# Antibody substitutions against a Fusobacterium DUF3848 domain-containing protein

Target sequence: MSKRKKNLEKVIQQCQKTLDRIDEELTKPEPKLTPYDIEMGNFDEVPRLILKEAKKQIKIMMQVLDKNEYMPDYIYPLIDSYLIDTELCDLLFETESIYKKYT

Starting antibody Fv, numbered sequentially along each chain: VH: QVQLKESGPGLVAPSQSLSITCTVSGFSLEFFAVNWIRQPPGKGLEWLGMIRANGSTSYNSALKSRLSITKDNSKSQVFLKMNSLQTDDTARYYCARRTVTLEDGEIIDYWGQGTLVTVSA VL: DIQMTQTTSSLSASLGDRVTISCRASHDIDDELNWYQQKPDGTLKLLIYYAEELVSGVPSRFSGSGSGTDYSLTISNLEQEDVATYFCQQDYDAVRTFGGGTKLEIK

Folding the sequences together gives this model.
């Protein structure tokens, strides 16, 4: 098996792992936020709109597997967040990193 | 069923501009890049450029000053424009798309049939 | 841009022979090298991707090898249907340059 094929298998495995985790999160009830939480920007979970957009982009990444043809941008809202320090956020960053490195 | 089809002028005079339209079906230009390649009669393949999902482009550096690739996502059309044609721009012009299979990472190419463009005085 | 060189522009060989077609890149392309076959009627077909991976449905007598800047396509047990021009193409850079081609004929 060529180095390139092994690298793409890593990307596909990582993407699928993250897609499965997003799907798990989306089956949960939406987090309850107080008016104070919304006003202060106190979100300790990735917002669902961001998760749905990330899922869409990760599916495209798996179909293209070439950063020269498709570069995701789902991580940009997460970069600016002061409060997102979750396993799911880490997966989203790691998935983007692995895609860029190995495609 | 992914398909690409080129439509061009056939015959063009020297110094004029070439315009070719690639009409695609079976996939969305919002998500996939389209590449342009040409082949002069009896000669090799020359990659011309691509337009990505986000509209950004890359061009063959030798031809960059004469090329423009644009698209209309709603019409599923990609447009190649080449200025200042010379007789050695006579070629069959192709649009093409690439994908990778999920199960084993295999590359699948989709090419149009190509359109012949003759540059003649 | 990355230059792709196929120094042999044509080859002549006999049925059943083993032939090797060479391709050199001006820069290391990290095995991101494709091989295309163009039949005399103009039909173009991808044979090999990532230097050594055979496309489904391509006969196993075709194989690819190489790394870095030097790559090869080998055709064993040559058949009449293998009469074609063979092009390498790098896929490493966004500008996806082709080699000049090697025309294979059977004498």
């Amino acid at each position: 098996m060529s180095k390139r094929k092994k690298n793409l298998e890593k990307v596909i495995q990582q993407c699928q792992k993250t897609l499965d985790r997003i799907d798990e999160e989306l089956t949960k009830p939406e987090p309850k936020l107080t008016p104070y939480d919304i006003e202060m920007g106190n979100f300790d979970e990735v917002p669902r709109l961001i998760l749905k957009e990330a899922k869409k982009q990760i599916k495209i990444m798996m179909q293209v597997l070439d950063k020269n043809e498709y570069m995701p941008d789902y991580i940009y809202p997460l970069i600016d967040s002061y409060l997102i320090d979750t396993e799911l956020c880490d997966l989203l960053f790691e998935t983007e990193s692995i895609y860029k490195k190995y495609t | 069923q992914v398909q690409l089809k080129e439509s061009g002028p056939g015959l063009v005079a020297p110094s004029q501009s070439l315009s070719i339209t690639c009409t695609v079906s079976g996939f969305s230009l919002e998500f996939f890049a389209v590449n342009w390649i040409r082949q002069p009669p009896g000669k090799g393949l020359e990659w011309l450029g691509m337009i990505r999902a986000n509209g950004s482009t890359s061009y063959n550096s030798a031809l960059k000053s004469r090329l423009s690739i644009t698209k209309d996502n709603s019409k599923s059309q990609v447009f190649l424009k080449m200025n200042s044609l010379q007789t050695d721009d006579t070629a069959r012009y192709y649009c093409a798309r690439r994908t990778v299979t999920l199960e084993d990472g295999e590359i699948i190419d989709y090419w149009g049939q190509g359109t012949l463009v003759t540059v003649s005085a | 841009d990355i230059q792709m060189t196929q120094t042999t522009s044509s080859l002549s060989a006999s049925l059943g022979d083993r032939v090797t077609i060479s391709c050199r890149a001006s820069h290391d392309i990290d095995d991101e090298l494709n091989w295309y076959q163009q039949k005399p009627d103009g039909t173009l077909k991808l044979l090999i991707y990532y230097a050594e991976e055979l496309v489904s449905g391509v006969p196993s007598r075709f194989s690819g090898s190489g790394s870095g800047t030097d790559y090869s396509l080998t055709i064993s047990n040559l058949e009449q249907e293998d009469v074609a021009t063979y092009f390498c193409q790098q896929d490493y850079d966004a500008v996806r340059t082709f080699g000049g081609g090697t025309k294979l004929e059977i004498k």

All structures were modelled, and effects on binding were predicted from those models rather than measured.

## CDR-H1 and the target's Asn68–Glu69 loop

The first mutant changed heavy phenylalanine 31 to aspartate, replacing a ring that lay against target Lys56 and Ile60. It was favored by the calculation and became the parent. Asp31 only grazed target Gln63 and Val64, but heavy Met50 gained contact with target Glu69, and the light Asp91 backbone hydrogen-bonded to target Asn68. The benefit may therefore have been indirect.

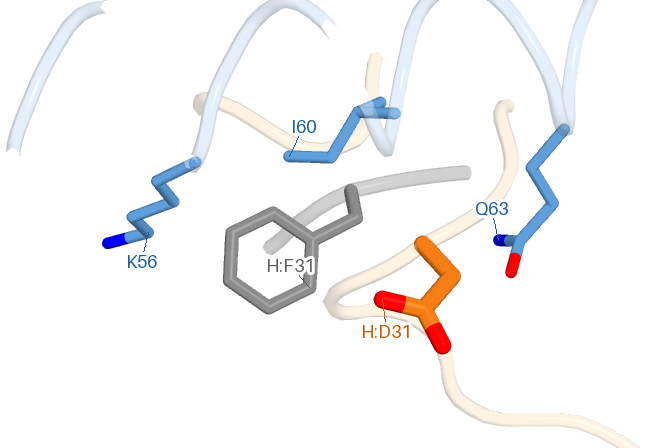
Heavy phenylalanine 31 (gray) to aspartate (orange), with target Lys56, Ile60 and Gln63 (blue). Only one of the repeated predictions is pictured each time, with dashes for its possible hydrogen bonds; some don't hold up in repeat predictions, and the text doesn't count them.

Heavy alanine 33 to asparagine enlarged a residue resting on target Glu69. The calculation strongly disfavored it. No reliable complex emerged, possibly because the site had little spare room.

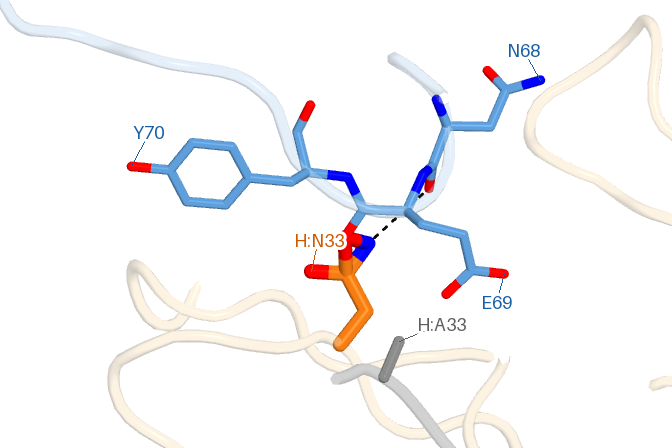
Heavy alanine 33 to asparagine, with target Asn68, Glu69 and Tyr70.

Light alanine 94 to leucine altered a contact with target Asn68. This too was strongly disfavored and left the binding mode uncertain. A branched hydrocarbon may have crowded the polar loop.

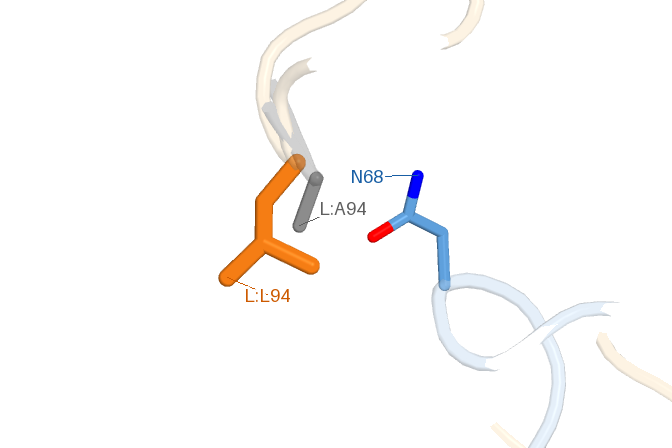
Light alanine 94 to leucine, with target Asn68.

Heavy arginine 98 to asparagine replaced another neighbor of target Glu69. The mutant was heavily disfavored, with no dependable placement. Positive charge or reach near the carboxylate may have mattered.

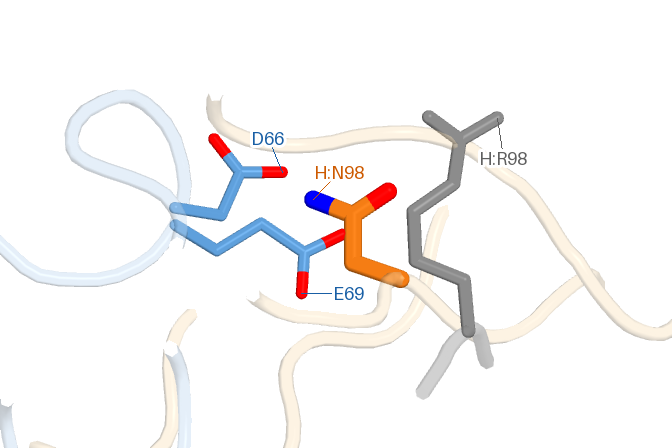
Heavy arginine 98 to asparagine, overlaid on the parent's pose, with target Asp66 and Glu69.

## The light chain and the target's N-terminal helix

Light tyrosine 50 to tryptophan was paired with light aspartate 93 to threonine. Tyr50 had packed against target Arg4, while Asp93 skimmed target Asn68. The calculation strongly favored the pair, which became the parent.

The antibody shifted, and Trp50 covered target Arg4, Lys5 and Leu8, while Thr93 remained peripheral. Heavy Asp31 reached target Ile60, and heavy Thr99 and Val100 hydrogen-bonded to the target Gln63 backbone, although heavy Asp104, heavy Gly105 and light Tyr49 lost contacts with the helix. The broader ring plausibly suited these long target side chains, but neither substitution was tested alone.

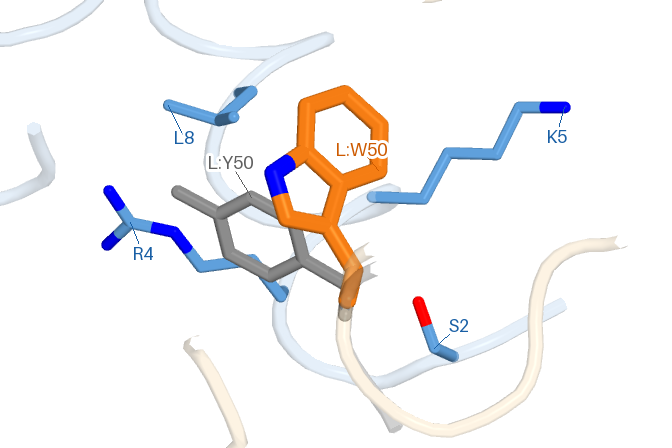
Light tyrosine 50 to tryptophan, with the earlier binder overlaid on the new pose beside target Ser2, Arg4, Lys5 and Leu8.

## Around target Glu69 and Tyr70

The next mutant combined heavy alanine 53 to tyrosine with heavy threonine 99 to serine. Ala53 had touched target Tyr70, and Thr99 had hydrogen-bonded to the target Gln63 backbone. The combination was disfavored. Tyr53 kept its neighbor and added a hydrogen bond to the target Met71 backbone, but Ser99 lost the Gln63 bond. Heavy Asn35 also lost its hydrogen bond to target Glu69, and heavy Val100 its packing on Gln63. These losses apparently outweighed the gain.

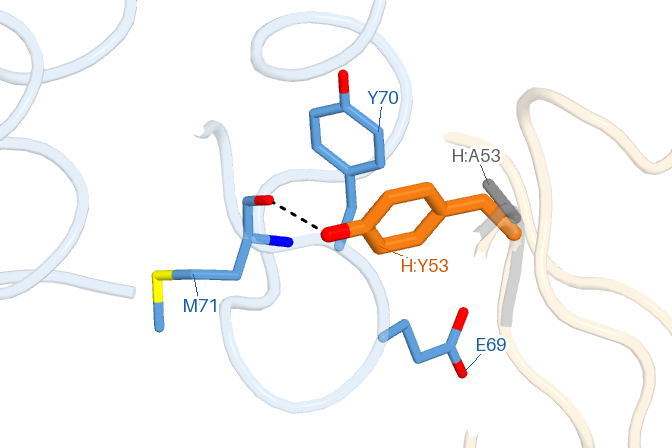
Heavy alanine 53 to tyrosine, with target Glu69, Tyr70 and Met71.

Heavy methionine 50 to histidine exchanged a flexible side chain lying against target Glu69 for a ring. It was strongly disfavored by the calculation. His50 hardly reached target Asn68 or Glu69, and heavy Val100 stopped packing on target Gln63, suggesting a poorer fit.

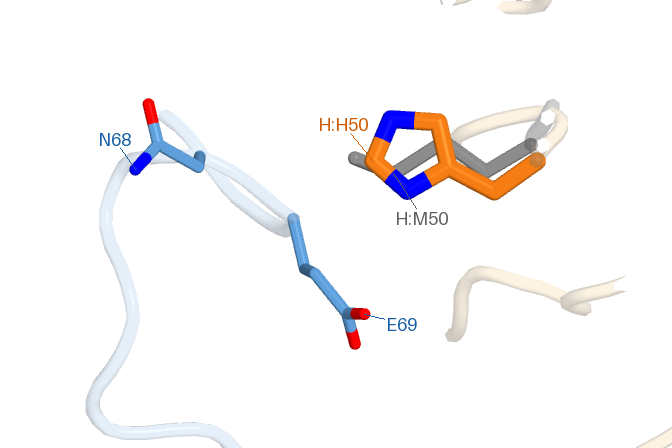
Heavy methionine 50 to histidine, with target Asn68 and Glu69.

Light arginine 96 to histidine replaced a residue that formed salt bridges with target Asp66 and Glu69. The result was strongly disfavored. Shorter and mostly neutral, histidine only brushed Glu69, probably leaving the acids poorly compensated. The heavy Asn35 bond to Glu69 and light Ala94 contact with target Asn68 also disappeared.

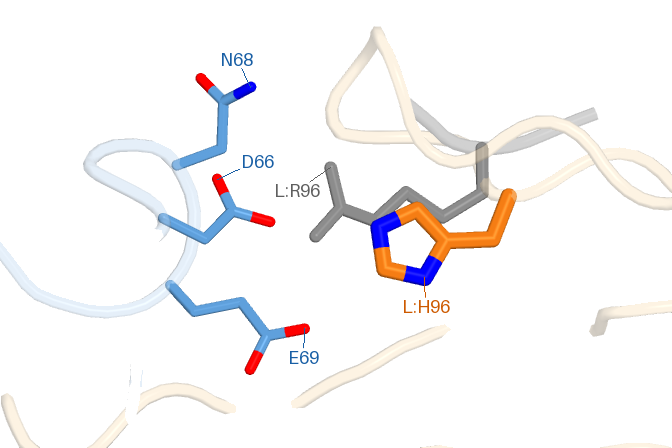
Light arginine 96 to histidine, with target Asp66, Asn68 and Glu69.

One mutant combined heavy aspartate 31 to tryptophan, heavy phenylalanine 32 to threonine, light glutamate 32 to tryptophan and light arginine 96 to lysine. The original residues had contacted target Ile60, Gln63 and Val64, Arg4, and Asp66 and Glu69, respectively. The calculation heavily disfavored the set. No trustworthy complex formed, so the penalty could not be assigned to any one substitution.

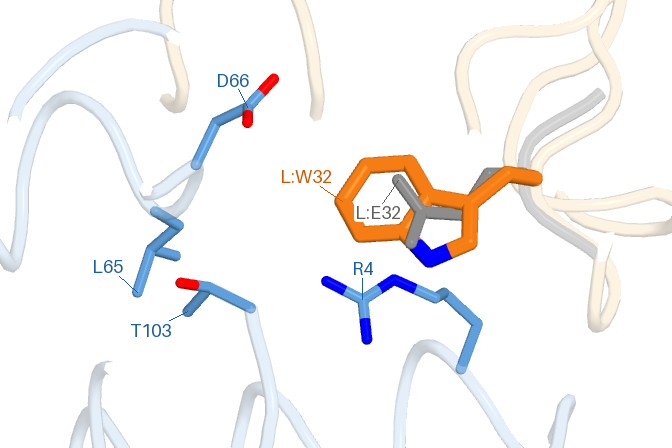
Light glutamate 32 to tryptophan, with target Arg4, Leu65, Asp66 and Thr103.

Heavy arginine 52 to valine changed a residue that hydrogen-bonded to the target Asn68 backbone and packed on Glu69. This was disfavored. Valine kept the packing but could not donate the hydrogen bond, and heavy Asn35 lost its bond to Glu69, which likely explained the decline.

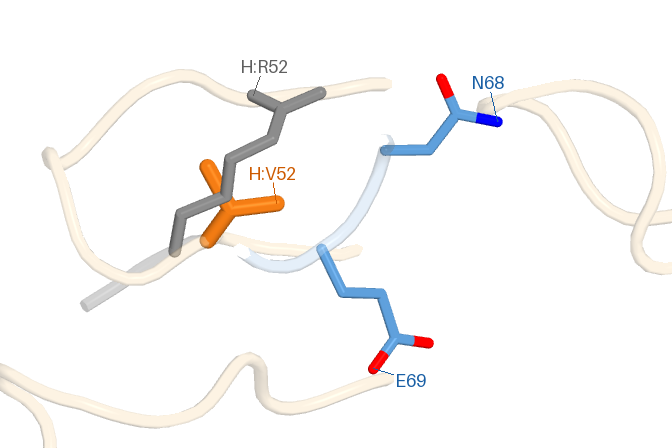
Heavy arginine 52 to valine, with target Asn68 and Glu69.

## The target's basic residues and hydrophobic patch

Light glutamate 32 to aspartate shortened a side chain that packed against target Arg4 and formed a salt bridge with it. Favored by the calculation, this mutant became the parent. Asp32 preserved both interactions, and light Asp30 now also paired with Arg4. The shorter acid may have let the arginine sit within reach of both carboxylates.

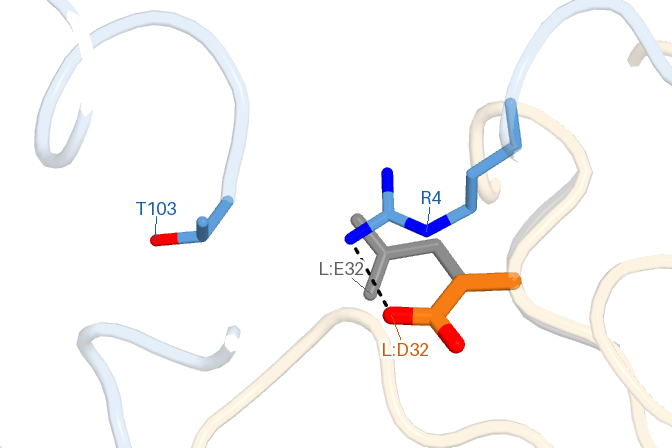
Light glutamate 32 to aspartate, with target Arg4 and Thr103.

Heavy valine 100 to tyrosine was tested with light tryptophan 50 to tyrosine. Val100 had contacted target Gln63 and Leu65, and Trp50 had covered target Arg4, Lys5 and Leu8. Together they were strongly disfavored. Both tyrosines retained those partners, and Tyr100 added target Ile12. However, heavy Asp31 lost a salt bridge to target Lys56 present in the parent, while heavy Phe32 and Leu102 lost contact with target Ile60 and Gln63, respectively. The smaller ring at light 50 may have contributed, though the local contacts did not explain so large a decline.

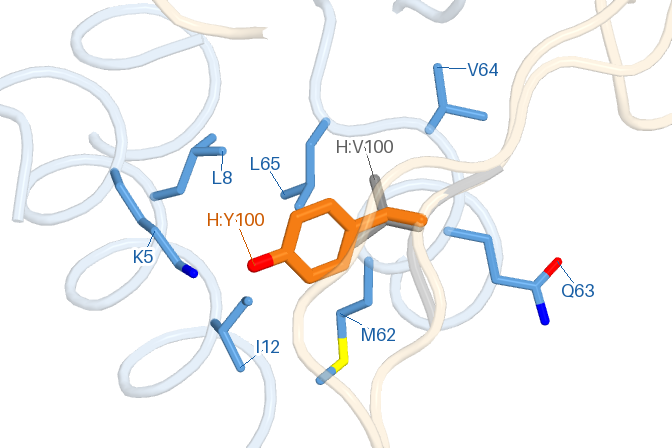
Heavy valine 100 to tyrosine, with target Leu8, Ile12, Gln63 and Leu65 among the surrounding residues.

Heavy aspartate 31 to asparagine accompanied light tyrosine 49 to glutamine. Asp31 had paired with target Lys56 and packed on Ile60, while the framework residue Tyr49 grazed target Lys5. The calculation disfavored this mutant. Asn31 kept Ile60 but lost the salt bridge, Gln49 made no lasting contact, and heavy-chain packing on target Ile60 and Gln63 thinned. The missing charge was a plausible but unisolated cause.

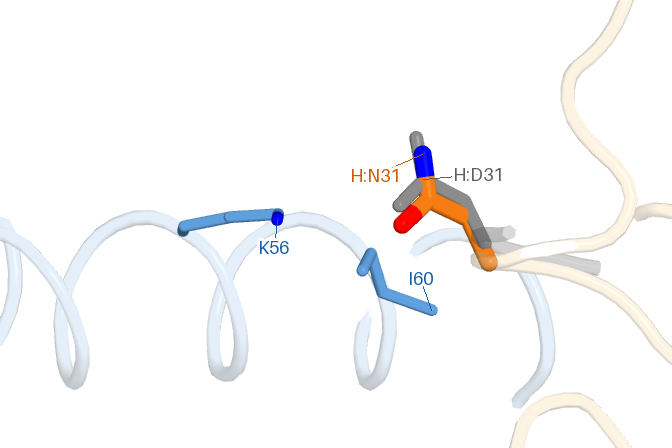
Heavy aspartate 31 to asparagine, with target Lys56 and Ile60.

Light aspartate 31 to proline was combined with light glutamate 52 to aspartate. Asp31 had lain at the edge of target Lys3 and Arg4, and Glu52 had hydrogen-bonded to the target Ser2 backbone. The pair proved strongly disfavored. Pro31 packed on Arg4, but Asp52 lost the hydrogen bond, and heavy-chain contacts with target Lys56, Ile60 and Gln63 diminished. Either the shorter reach or a loop stiffened by proline could have been responsible.

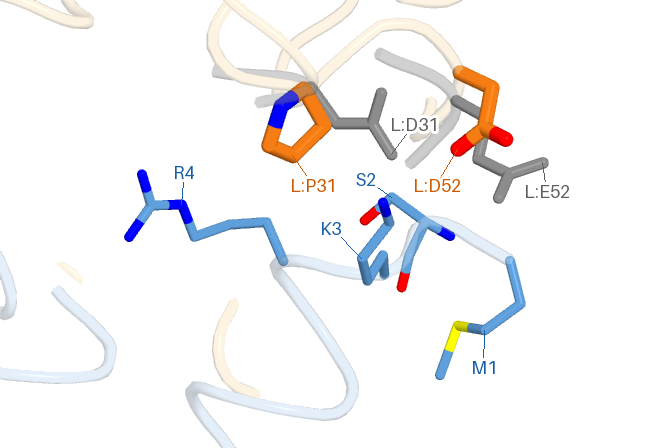
Light glutamate 52 to aspartate and aspartate 31 to proline, with target Met1, Ser2, Lys3 and Arg4.

## CDR-H3 and CDR-L3

Heavy arginine 97 to tyrosine, heavy valine 100 to tyrosine, heavy isoleucine 108 to lysine and light aspartate 91 to threonine were introduced together. Arg97 and Ile108 had no persistent target contact, Val100 touched target Gln63 and Leu65, and Asp91 skimmed target Asp66 and Asn68. The calculation favored this mutant, and all its substitutions were kept.

Tyr100 again reached target Ile12 and kept the backbone hydrogen bond to Gln63, while the other new residues made little or no contact. Light Trp50 gained target Leu65 and heavy Arg52 packed on target Asn68, although heavy Phe32 and Leu102 again lost Ile60 and Gln63. Tyr100 may have been useful alongside Trp50, but the other substitutions could have acted indirectly.

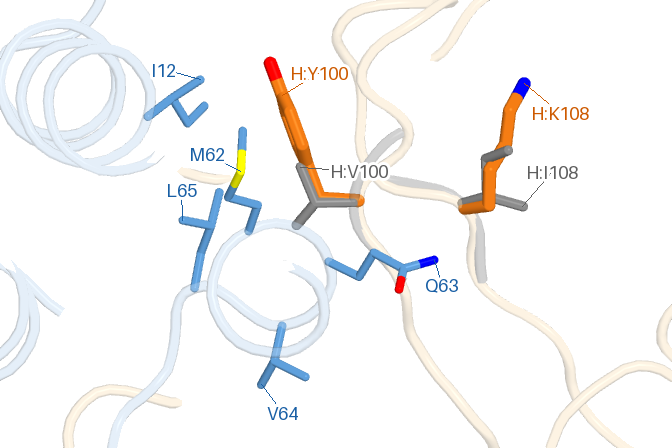
Heavy valine 100 to tyrosine and isoleucine 108 to lysine, with target Ile12, Met62, Gln63, Val64 and Leu65.

## What the target wants from a binder

That mutant was the best design, strongly favored over the start and with a confidently modelled interface.

Final sequence: VH: QVQLKESGPGLVAPSQSLSITCTVSGFSLEDFAVNWIRQPPGKGLEWLGMIRANGSTSYNSALKSRLSITKDNSKSQVFLKMNSLQTDDTARYYCAYRTYTLEDGEIKDYWGQGTLVTVSA VL: DIQMTQTTSSLSASLGDRVTISCRASHDIDDDLNWYQQKPDGTLKLLIYWAEELVSGVPSRFSGSGSGTDYSLTISNLEQEDVATYFCQQTYTAVRTFGGGTKLEIK

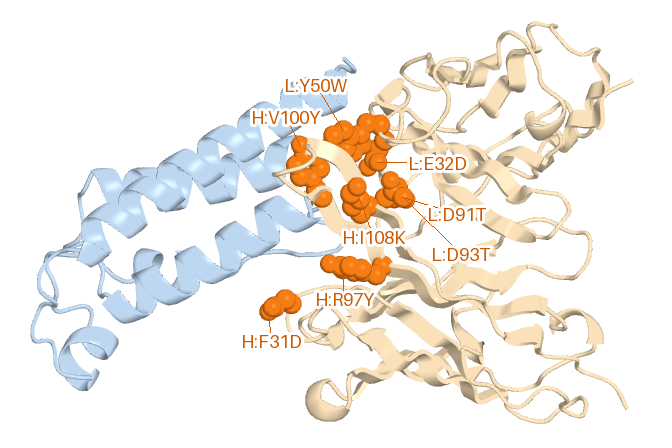
The final complex, with the target pale blue, the antibody pale orange and side chains differing from the start as orange spheres.

The predictions favored complementary charges: aspartates at light 30 and 32 for target Arg4 and at heavy 31 for target Lys56, and arginine at light 96 for target Asp66 and Glu69. The best models also held glutamates at light 52 and 53 against target Ser2 and Lys5, tryptophan at light 50 over target Arg4, Lys5, Leu8 and Leu65, and tyrosine at heavy 100 against target Ile12 and Leu65.

Around target Gln63 to Glu69, they favored retaining heavy Met50 and Arg98, the hydrogen bonds of heavy Asn35, Arg52 and Thr99, and small residues at heavy 33 and light 94. They argued against enlarging those alanines or removing the arginines facing this acidic loop.